Mutating a nanobody against PdeM

The target is the ligase-associated DNA damage response endonuclease PdeM from Mesonia, or possibly one domain of it: MITIKDQHFTPDASGVLFWENNKILLVADVHFGKIAHFRKYGSAVPSSAITVNFKKLDEAIKKYNPRKLIFLGDLFHSDYNQEFKLFEHWVKHQNCSILLIKGNHDIVHPSFFKKANLEVLPHLIIGDFYLTHKPEHKPNLFTLCGHLHPGYALSGLGRQKLRLPCFYQTENQMILPAFGTFTGLYLVKSMPNESVYVCTQNEVIKVQ

The starting nanobody, numbered sequentially along its chain: EVQLVESGGGLVQAGGSLRLSCVASGITIKDDAMAWYRQPPGNERDWVATITQRRTFYADSVKGRFTVSRDNAKNTLYLQMNSLEPEDTATYYCWDQRYEIWGQGTLVTVSS

The two are predicted to dock like this:
């Protein structure tokens, strides 16, 4: 559990962040459509991979039972594909309310968001927190964001390093790891007073 | 001129209710993310509630007791406050996120 400005947050191994006080599940950089894009252009990605992010989201929602789900940008890949139709059906069967903070790659036509009954905002201030896609300073507010795709290299047994997604907390922001599969990682160079929470398969480990 | 004007504050006994109003002029508040904040005497400004086009959010201290709402026809934001306690004593401000403007505030005093 992470405490920021008297609010309590639980980072999950899946890369979601649960805001306990408001029962909000925060998710960054899902990139729906990316898996179908790779398959269209000849990548050897199994057809079962198309549903992986929906299954991960369902598991996180079941675990935390949120009232609200907020996507912190880059929910969709830029190319049209069948995952968008899957998302529309998925949203309509959810009991929690769903809101999108628009990111760089969320260029899908606005009518799709209306058809899916999805509220879309460029950013949102809730209490002392500034919810946005990119790392961004807002005076007197703590930023919750994504975009960077932060990662950390853990030294394992032997001489190999394992590169894993992480939550990266500075003095004035928390950068969530990318949720979506097939995303690259930006290995963070944290300062001594900053915190890094690494997502392993089953748990989150604070390494700084 | 663009302004937000709060009203409905006053003195109320613990356990009582009040409804605050925030009337906007010079702008239309429909679809704006808006909020109520409060400043207890001698303390920092605290968040109370936020409303978007379709969603509401509440501080822990007011959940289940306060309700934020909006009347688009009257261009007015409301805060219904029930089960008031002395710690709810504060000056209450409305705020529009889009225009980043504050109202002048309305004082609520809750006596025990």

Nothing was measured; every structure and outcome here is a computed prediction.

The first design combined Arg55→Glu and Thr56→Ser in CDR2 with Glu100→Leu in CDR3, and the predicted verdict was greatly improved binding. Arg55 had hydrogen-bonded to the target's Ser97 and Ile98 backbone. Glu55 kept a bond to Ser97 and packed against the target's Lys68, which may prefer a neighbour without positive charge. Ser56 preserved a backbone bond to Lys68, while Leu100 gave up a salt bridge to the target's Lys138. No single mutation could be credited, and all three were carried forward in the incumbent, the best design so far.

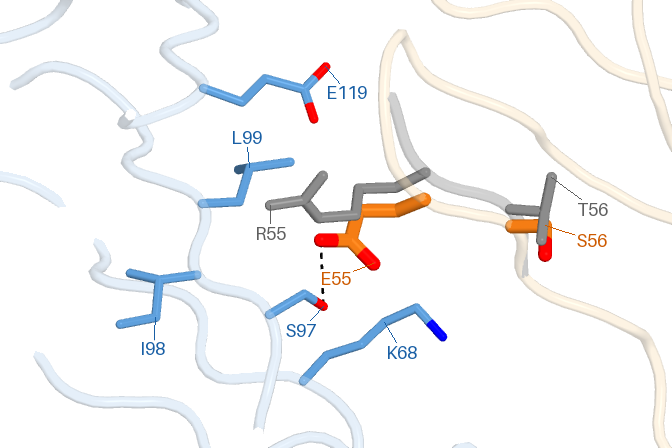
Arg55→Glu and Thr56→Ser near the target's Lys68, Ser97 and Ile98, with old side chains gray, new ones orange and target residues blue. The close-ups each come from a single predicted structure, whose polar contacts are dashed; the description keeps to bonds found in a majority of the models.

With Arg54→Leu in CDR2, the nanobody's modelled hold on the target loosened greatly. Arg54 had hydrogen-bonded to both the side chain and backbone of the target's Asn117, and had lain against Glu119. The variant could not be placed reliably, perhaps because leucine's side chain offers neither hydrogen bonds nor a charge to complement glutamate.

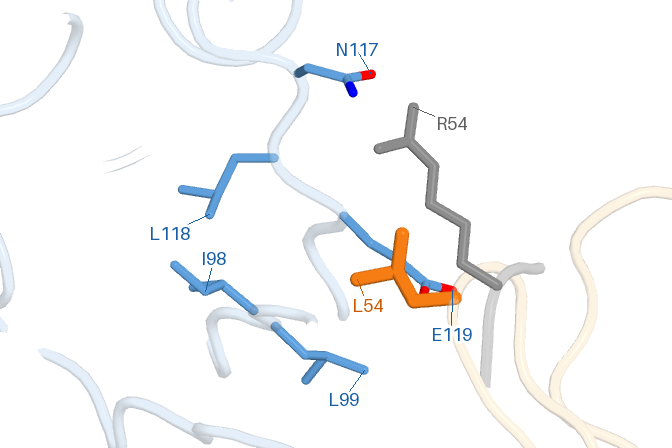
Arg54→Leu laid onto the earlier pose, beside the target's Asn117 and Glu119.

Binding-wise, a design with Ala33→Phe in CDR1 and Ser56→Val and Tyr58→Ala in CDR2 was predicted to be severely impaired. Ala33 had only grazed the target's Leu124, Tyr58 had brushed its Asn22, and Ser56 had bonded through the backbone. Phenylalanine may have been too large for alanine's place, but no dependable complex emerged and the three effects could not be separated.

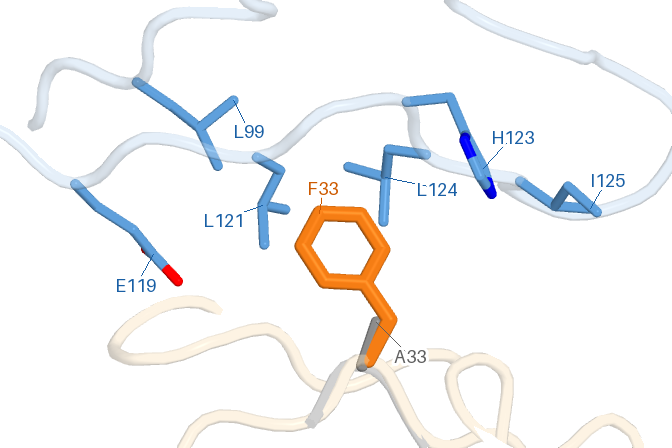
Ala33→Phe laid onto the earlier pose, near the target's Leu121 and Leu124.

The predicted affinity of the CDR3 variant Gln97→Tyr sank far below the incumbent's. Gln97 had packed against the target's Ile125 and hydrogen-bonded to its backbone. The variant's binding position was uncertain, and a rigid ring probably could not reproduce the fit of the slender amide.

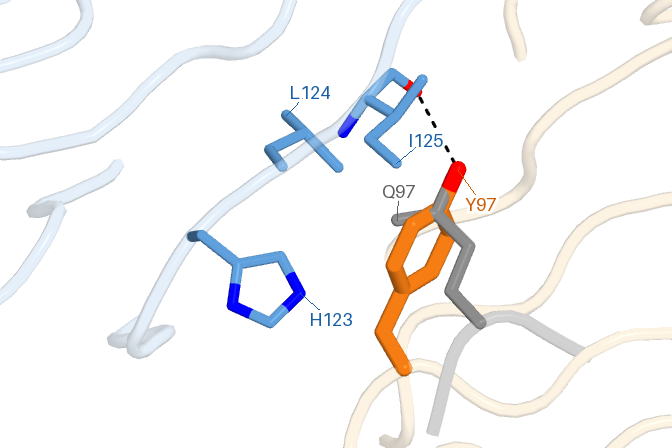
Gln97→Tyr beside the target's His123, Leu124 and Ile125.

For Tyr58→Arg, the computed verdict was essentially unchanged binding, so the incumbent stayed. Both residues made only glancing contact with the target's Asn22, suggesting that little depended on this side chain.

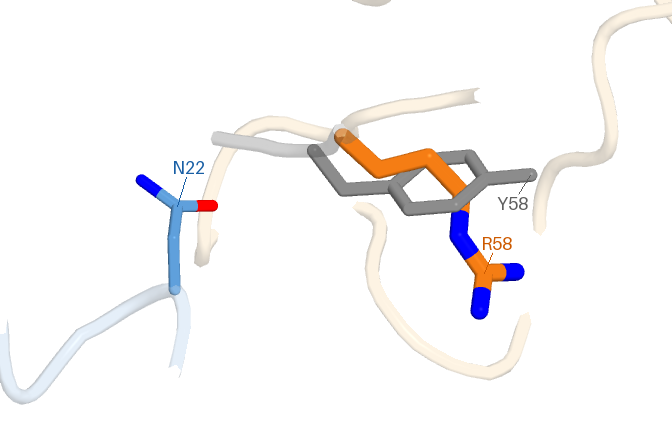
Tyr58→Arg beside the target's Asn22.

With Arg54→Gln, the predicted hold loosened sharply, and no trustworthy pose remained. Glutamine can donate hydrogen bonds, but it is shorter than arginine and uncharged. Polarity alone was apparently not enough to engage the target's Asn117 and Glu119.

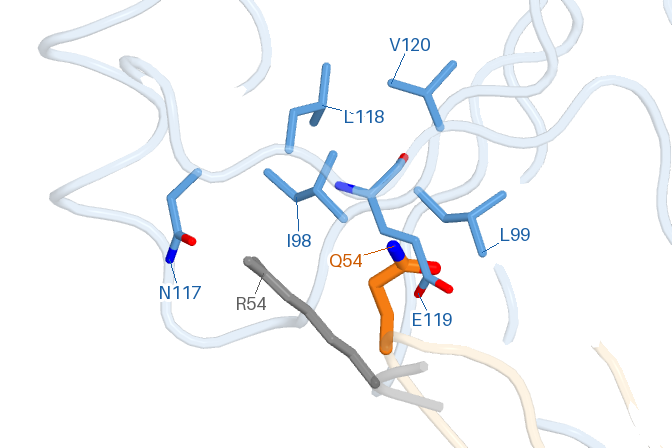
Arg54→Gln laid onto the earlier pose, near the target's Asn117 and Glu119.

A design carrying Thr50→Glu, Gln53→Leu and Phe57→Val, all in CDR2, was heavily impaired in modelled binding. Thr50 had lightly touched the target's Leu124 to Gly127, Gln53 had made a backbone bond to its Glu119, and Phe57 had covered its Ile24, Lys68, Leu124 and Ile126. The variant found no convincing placement. A charge beside this hydrophobic patch, or a smaller side chain over it, could each have contributed.

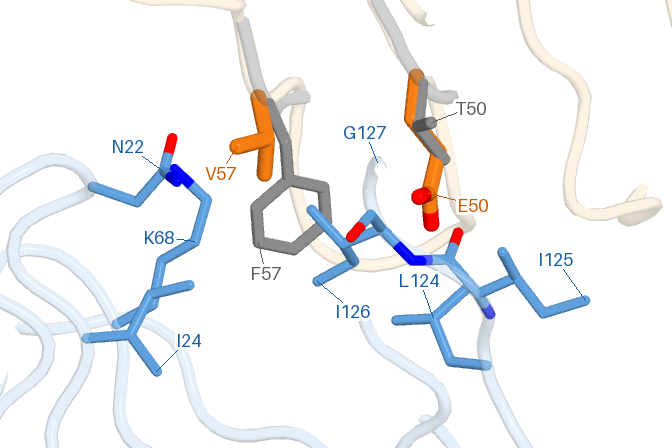
Phe57→Val and Thr50→Glu laid onto the earlier pose, near the target's Ile24, Lys68, Leu124 and Ile126.

The Ala33→Pro variant's predicted affinity rose above the incumbent's. Where alanine had skimmed the target's Leu124, proline packed against both Leu121 and Leu124, and the nanobody's Gln53 also came to rest against the target's Glu119. The compact nonpolar ring probably filled a small gap and may have stiffened CDR1. Pro33 was carried forward.

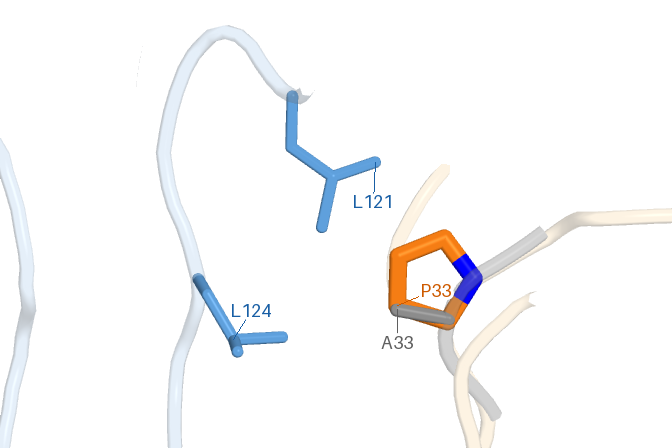
Ala33→Pro beside the target's Leu121 and Leu124.

The predicted verdict on Pro33→Lys, Ser56→Gly and Tyr58→His together was greatly reduced binding. The complex could no longer be modelled with confidence. Lysine would have brought a long, charged side chain to the leucines that proline had covered, a plausible cause, although the other mutations could have shared the blame.

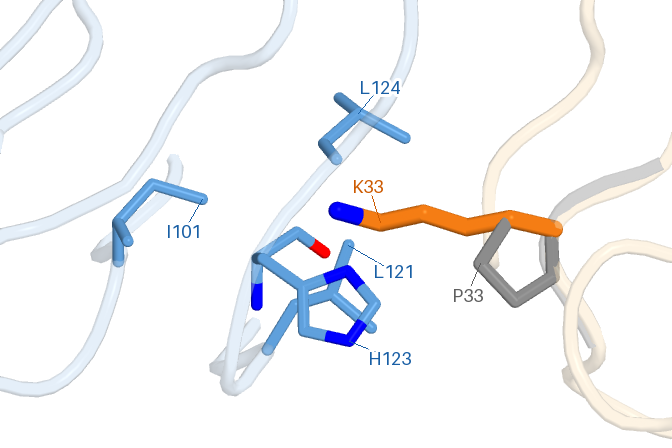
Pro33→Lys laid onto the earlier pose, near the target's Leu121 and Leu124.

With Pro33→Phe alone, the computed hold loosened greatly, again without a reliable pose. Phenylalanine is hydrophobic, yet it did not stand in for proline against the target's Leu121 and Leu124. The site appeared to require a small residue.

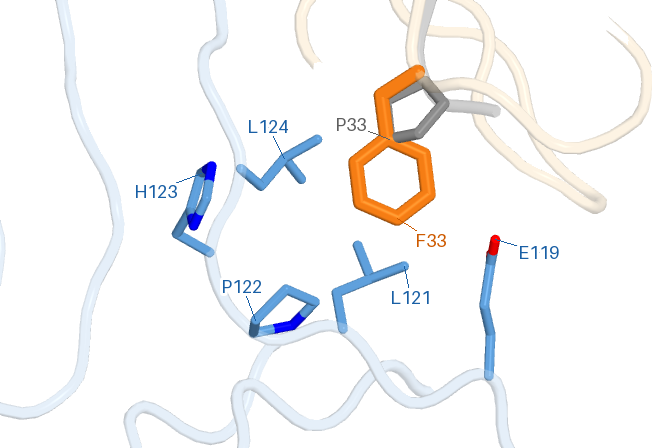
Pro33→Phe near the target's Leu121, His123 and Leu124.

Binding-wise, the Gln53→Arg variant was predicted to be about unchanged, and it was not adopted. Arginine packed against the target's Glu119 and bonded to it through the backbone, just as glutamine had. The added positive charge formed no salt bridge, a reminder that nearby opposite charges need not pair.

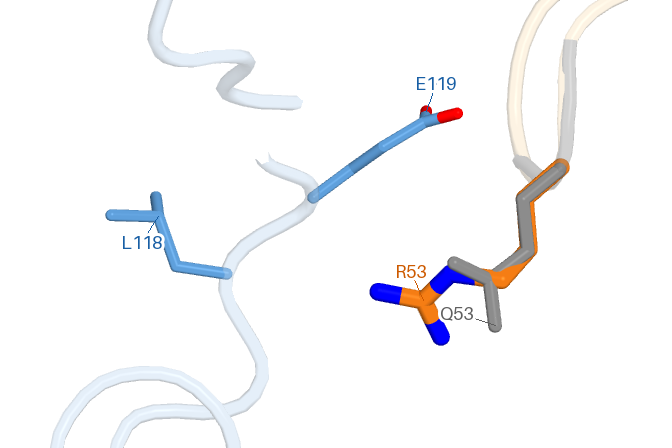
Gln53→Arg beside the target's Leu118 and Glu119.

For a design with Arg54→Leu, Ser56→Thr and, in CDR3, Arg98→Lys, expected affinity fell below the incumbent's. Leu54 retained the packing and the backbone bond to the target's Glu119 but lost the hydrogen bonds to Asn117. Thr56 bonded as serine had, and position 98 had no lasting contact before or after. Elsewhere, the nanobody's Glu55 gained packing on the target's Ser97, while its Trp95 left the target's Ile125. The missing Asn117 bonds were a likely cause, consistent with the earlier single mutation to leucine.

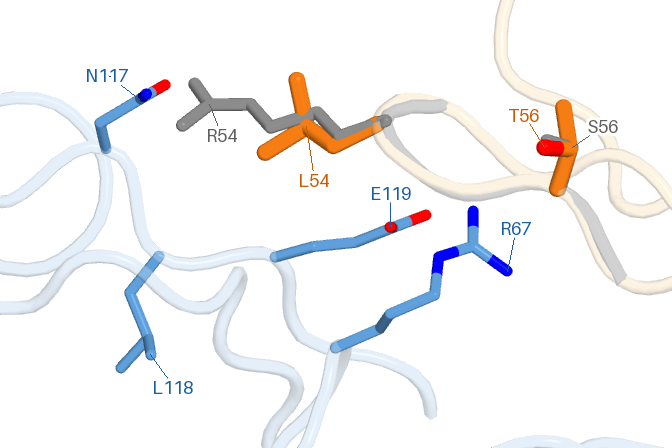
Arg54→Leu and Ser56→Thr near the target's Arg67, Asn117 and Glu119.

The modelled verdict on Thr50→Gln, Glu55→Ser and Tyr58→Arg was much reduced binding. Gln50 gained a hydrogen bond to the backbone of the target's Ile125, but Ser55 lost the bond to Ser97, and Arg58 sat near the target's like-charged Arg67. The nanobody's Arg54 also lost its bond to the Asn117 backbone, and Trp95 its packing on Ile125. One new bond seemingly could not offset these disturbances.

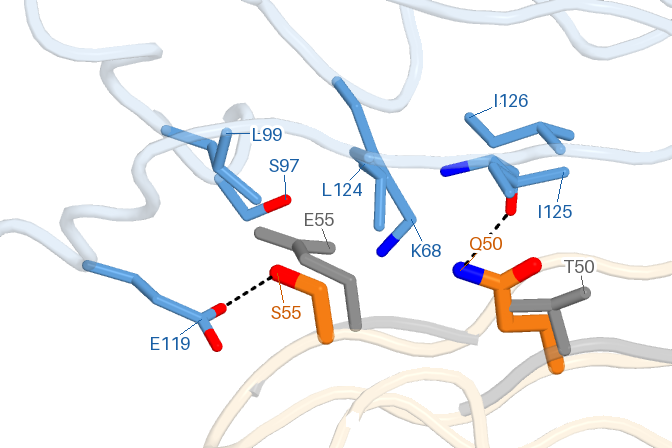
Glu55→Ser and Thr50→Gln near the target's Lys68, Ser97 and Ile125.

With Thr50→Pro, the predicted hold loosened drastically, leaving no credible pose. Threonine's faint contacts with the target's Ile125 and Ile126 did not explain so large an effect. Proline lacks a backbone NH and may have distorted the nanobody's own strand.

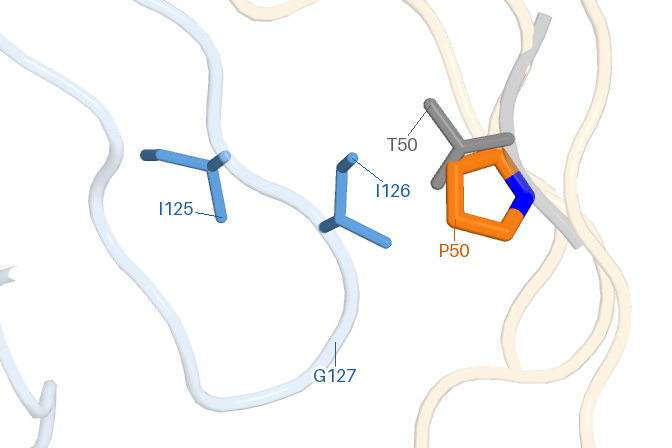
Thr50→Pro laid onto the earlier pose, beside the target's Ile125, Ile126 and Gly127.

In predicted binding, the Glu55→Met variant was improved. Glutamate had packed on the target's Lys68 and bonded to Ser97, but it also lay close to the like-charged Glu119. Methionine gave up the hydrogen bond and packed across Lys68, Ser97, Ile98 and Leu99. Wider nonpolar contact and relief from repulsion probably both helped, and Met55 joined the incumbent.

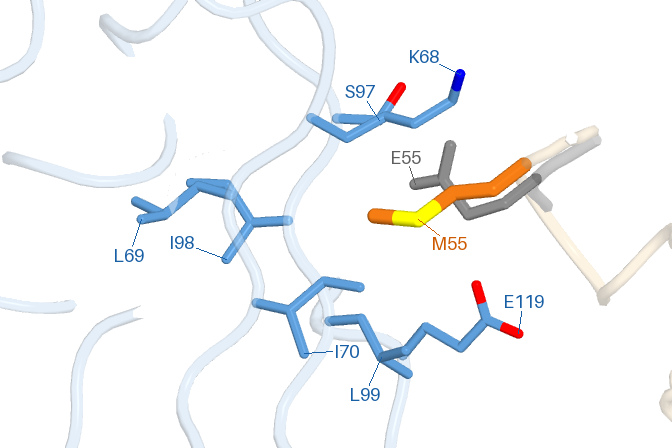
Glu55→Met among the target's Lys68, Ser97, Ile98, Leu99 and Glu119.

The Ser56→Gly variant's computed affinity stayed roughly level with the incumbent's, and serine was kept. The hydrogen bond to the target's Lys68 came from the nanobody's backbone, so it survived removal of the side chain.

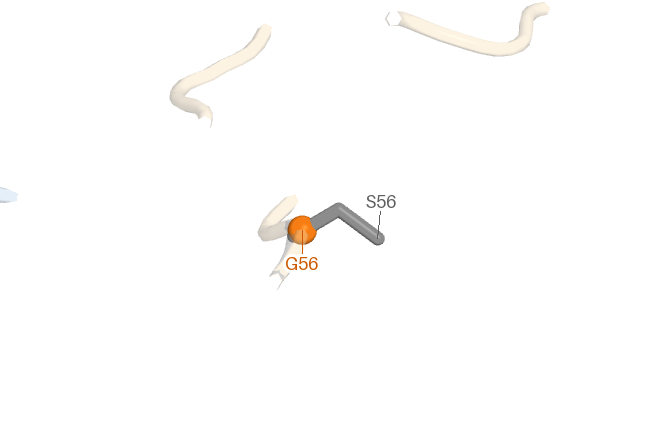
Ser56→Gly, with no target residue close enough to be drawn.

For Arg54→Lys, Phe57→Leu and Tyr58→Phe together, the predicted verdict was little change in binding, and the incumbent stood. Lys54 preserved arginine's contacts with the target's Asn117 and Glu119 and added a backbone bond to Ser97. Leu57 still covered Asn22, Ile24, Lys68 and Ile126 but no longer reached Ile70 or Leu124. Phe58 kept tyrosine's backbone bond to Asn22. These conservative mutations were tolerated as a set, though gains and losses may have cancelled.

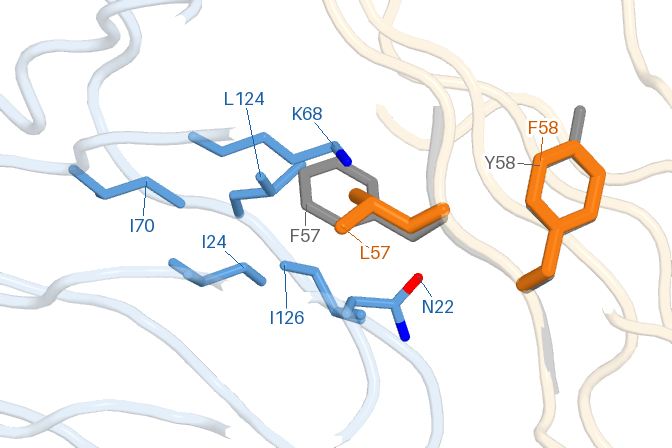
Phe57→Leu and Tyr58→Phe near the target's Asn22, Ile24, Lys68 and Ile126.

The best design overall carried Ala33→Pro, Arg55→Met, Thr56→Ser and Glu100→Leu. It had a confidently modelled interface and was predicted to bind far better than the starting nanobody.

Its sequence: EVQLVESGGGLVQAGGSLRLSCVASGITIKDDPMAWYRQPPGNERDWVATITQRMSFYADSVKGRFTVSRDNAKNTLYLQMNSLEPEDTATYYCWDQRYLIWGQGTLVTVSS

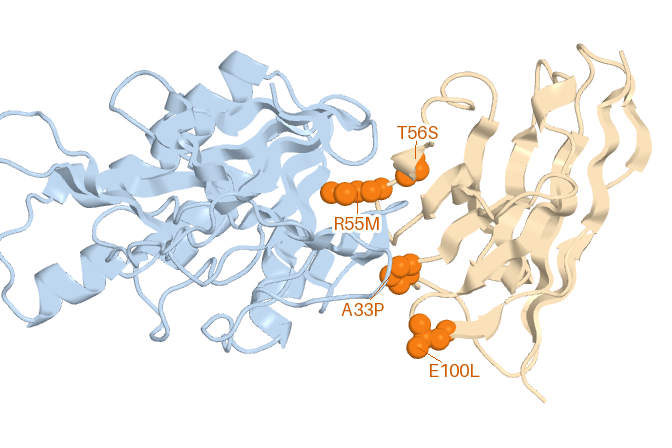
The whole final complex, with the target pale blue, the nanobody pale orange and the side chains that differ from the start as orange spheres.

Against this target, the predictions favored an interface led by CDR2. Nanobody position 54 did best with a long, positive hydrogen-bond donor facing the target's Asn117 and Glu119, either arginine or, in one combination, lysine. Position 55 favored a flexible nonpolar side chain reaching the target's Ile98 and Leu99, and position 57 a sizeable hydrophobic one over its Ile24 and Ile126. Outside CDR2, compact Pro33 suited the target's Leu121 and Leu124, and Gln97 suited the backbone of its Ile125. The nanobody's Trp47, Thr52, Asp60, Lys63 and Trp95 also made contacts but were never varied.

Positions 53, 56 and 58 bonded through their backbones and each tolerated a substitution on its own. The predictions argued against bulk at 33, a neutral replacement such as leucine or glutamine at 54, tyrosine at 97 and proline at 50, where threonine remained the safest choice.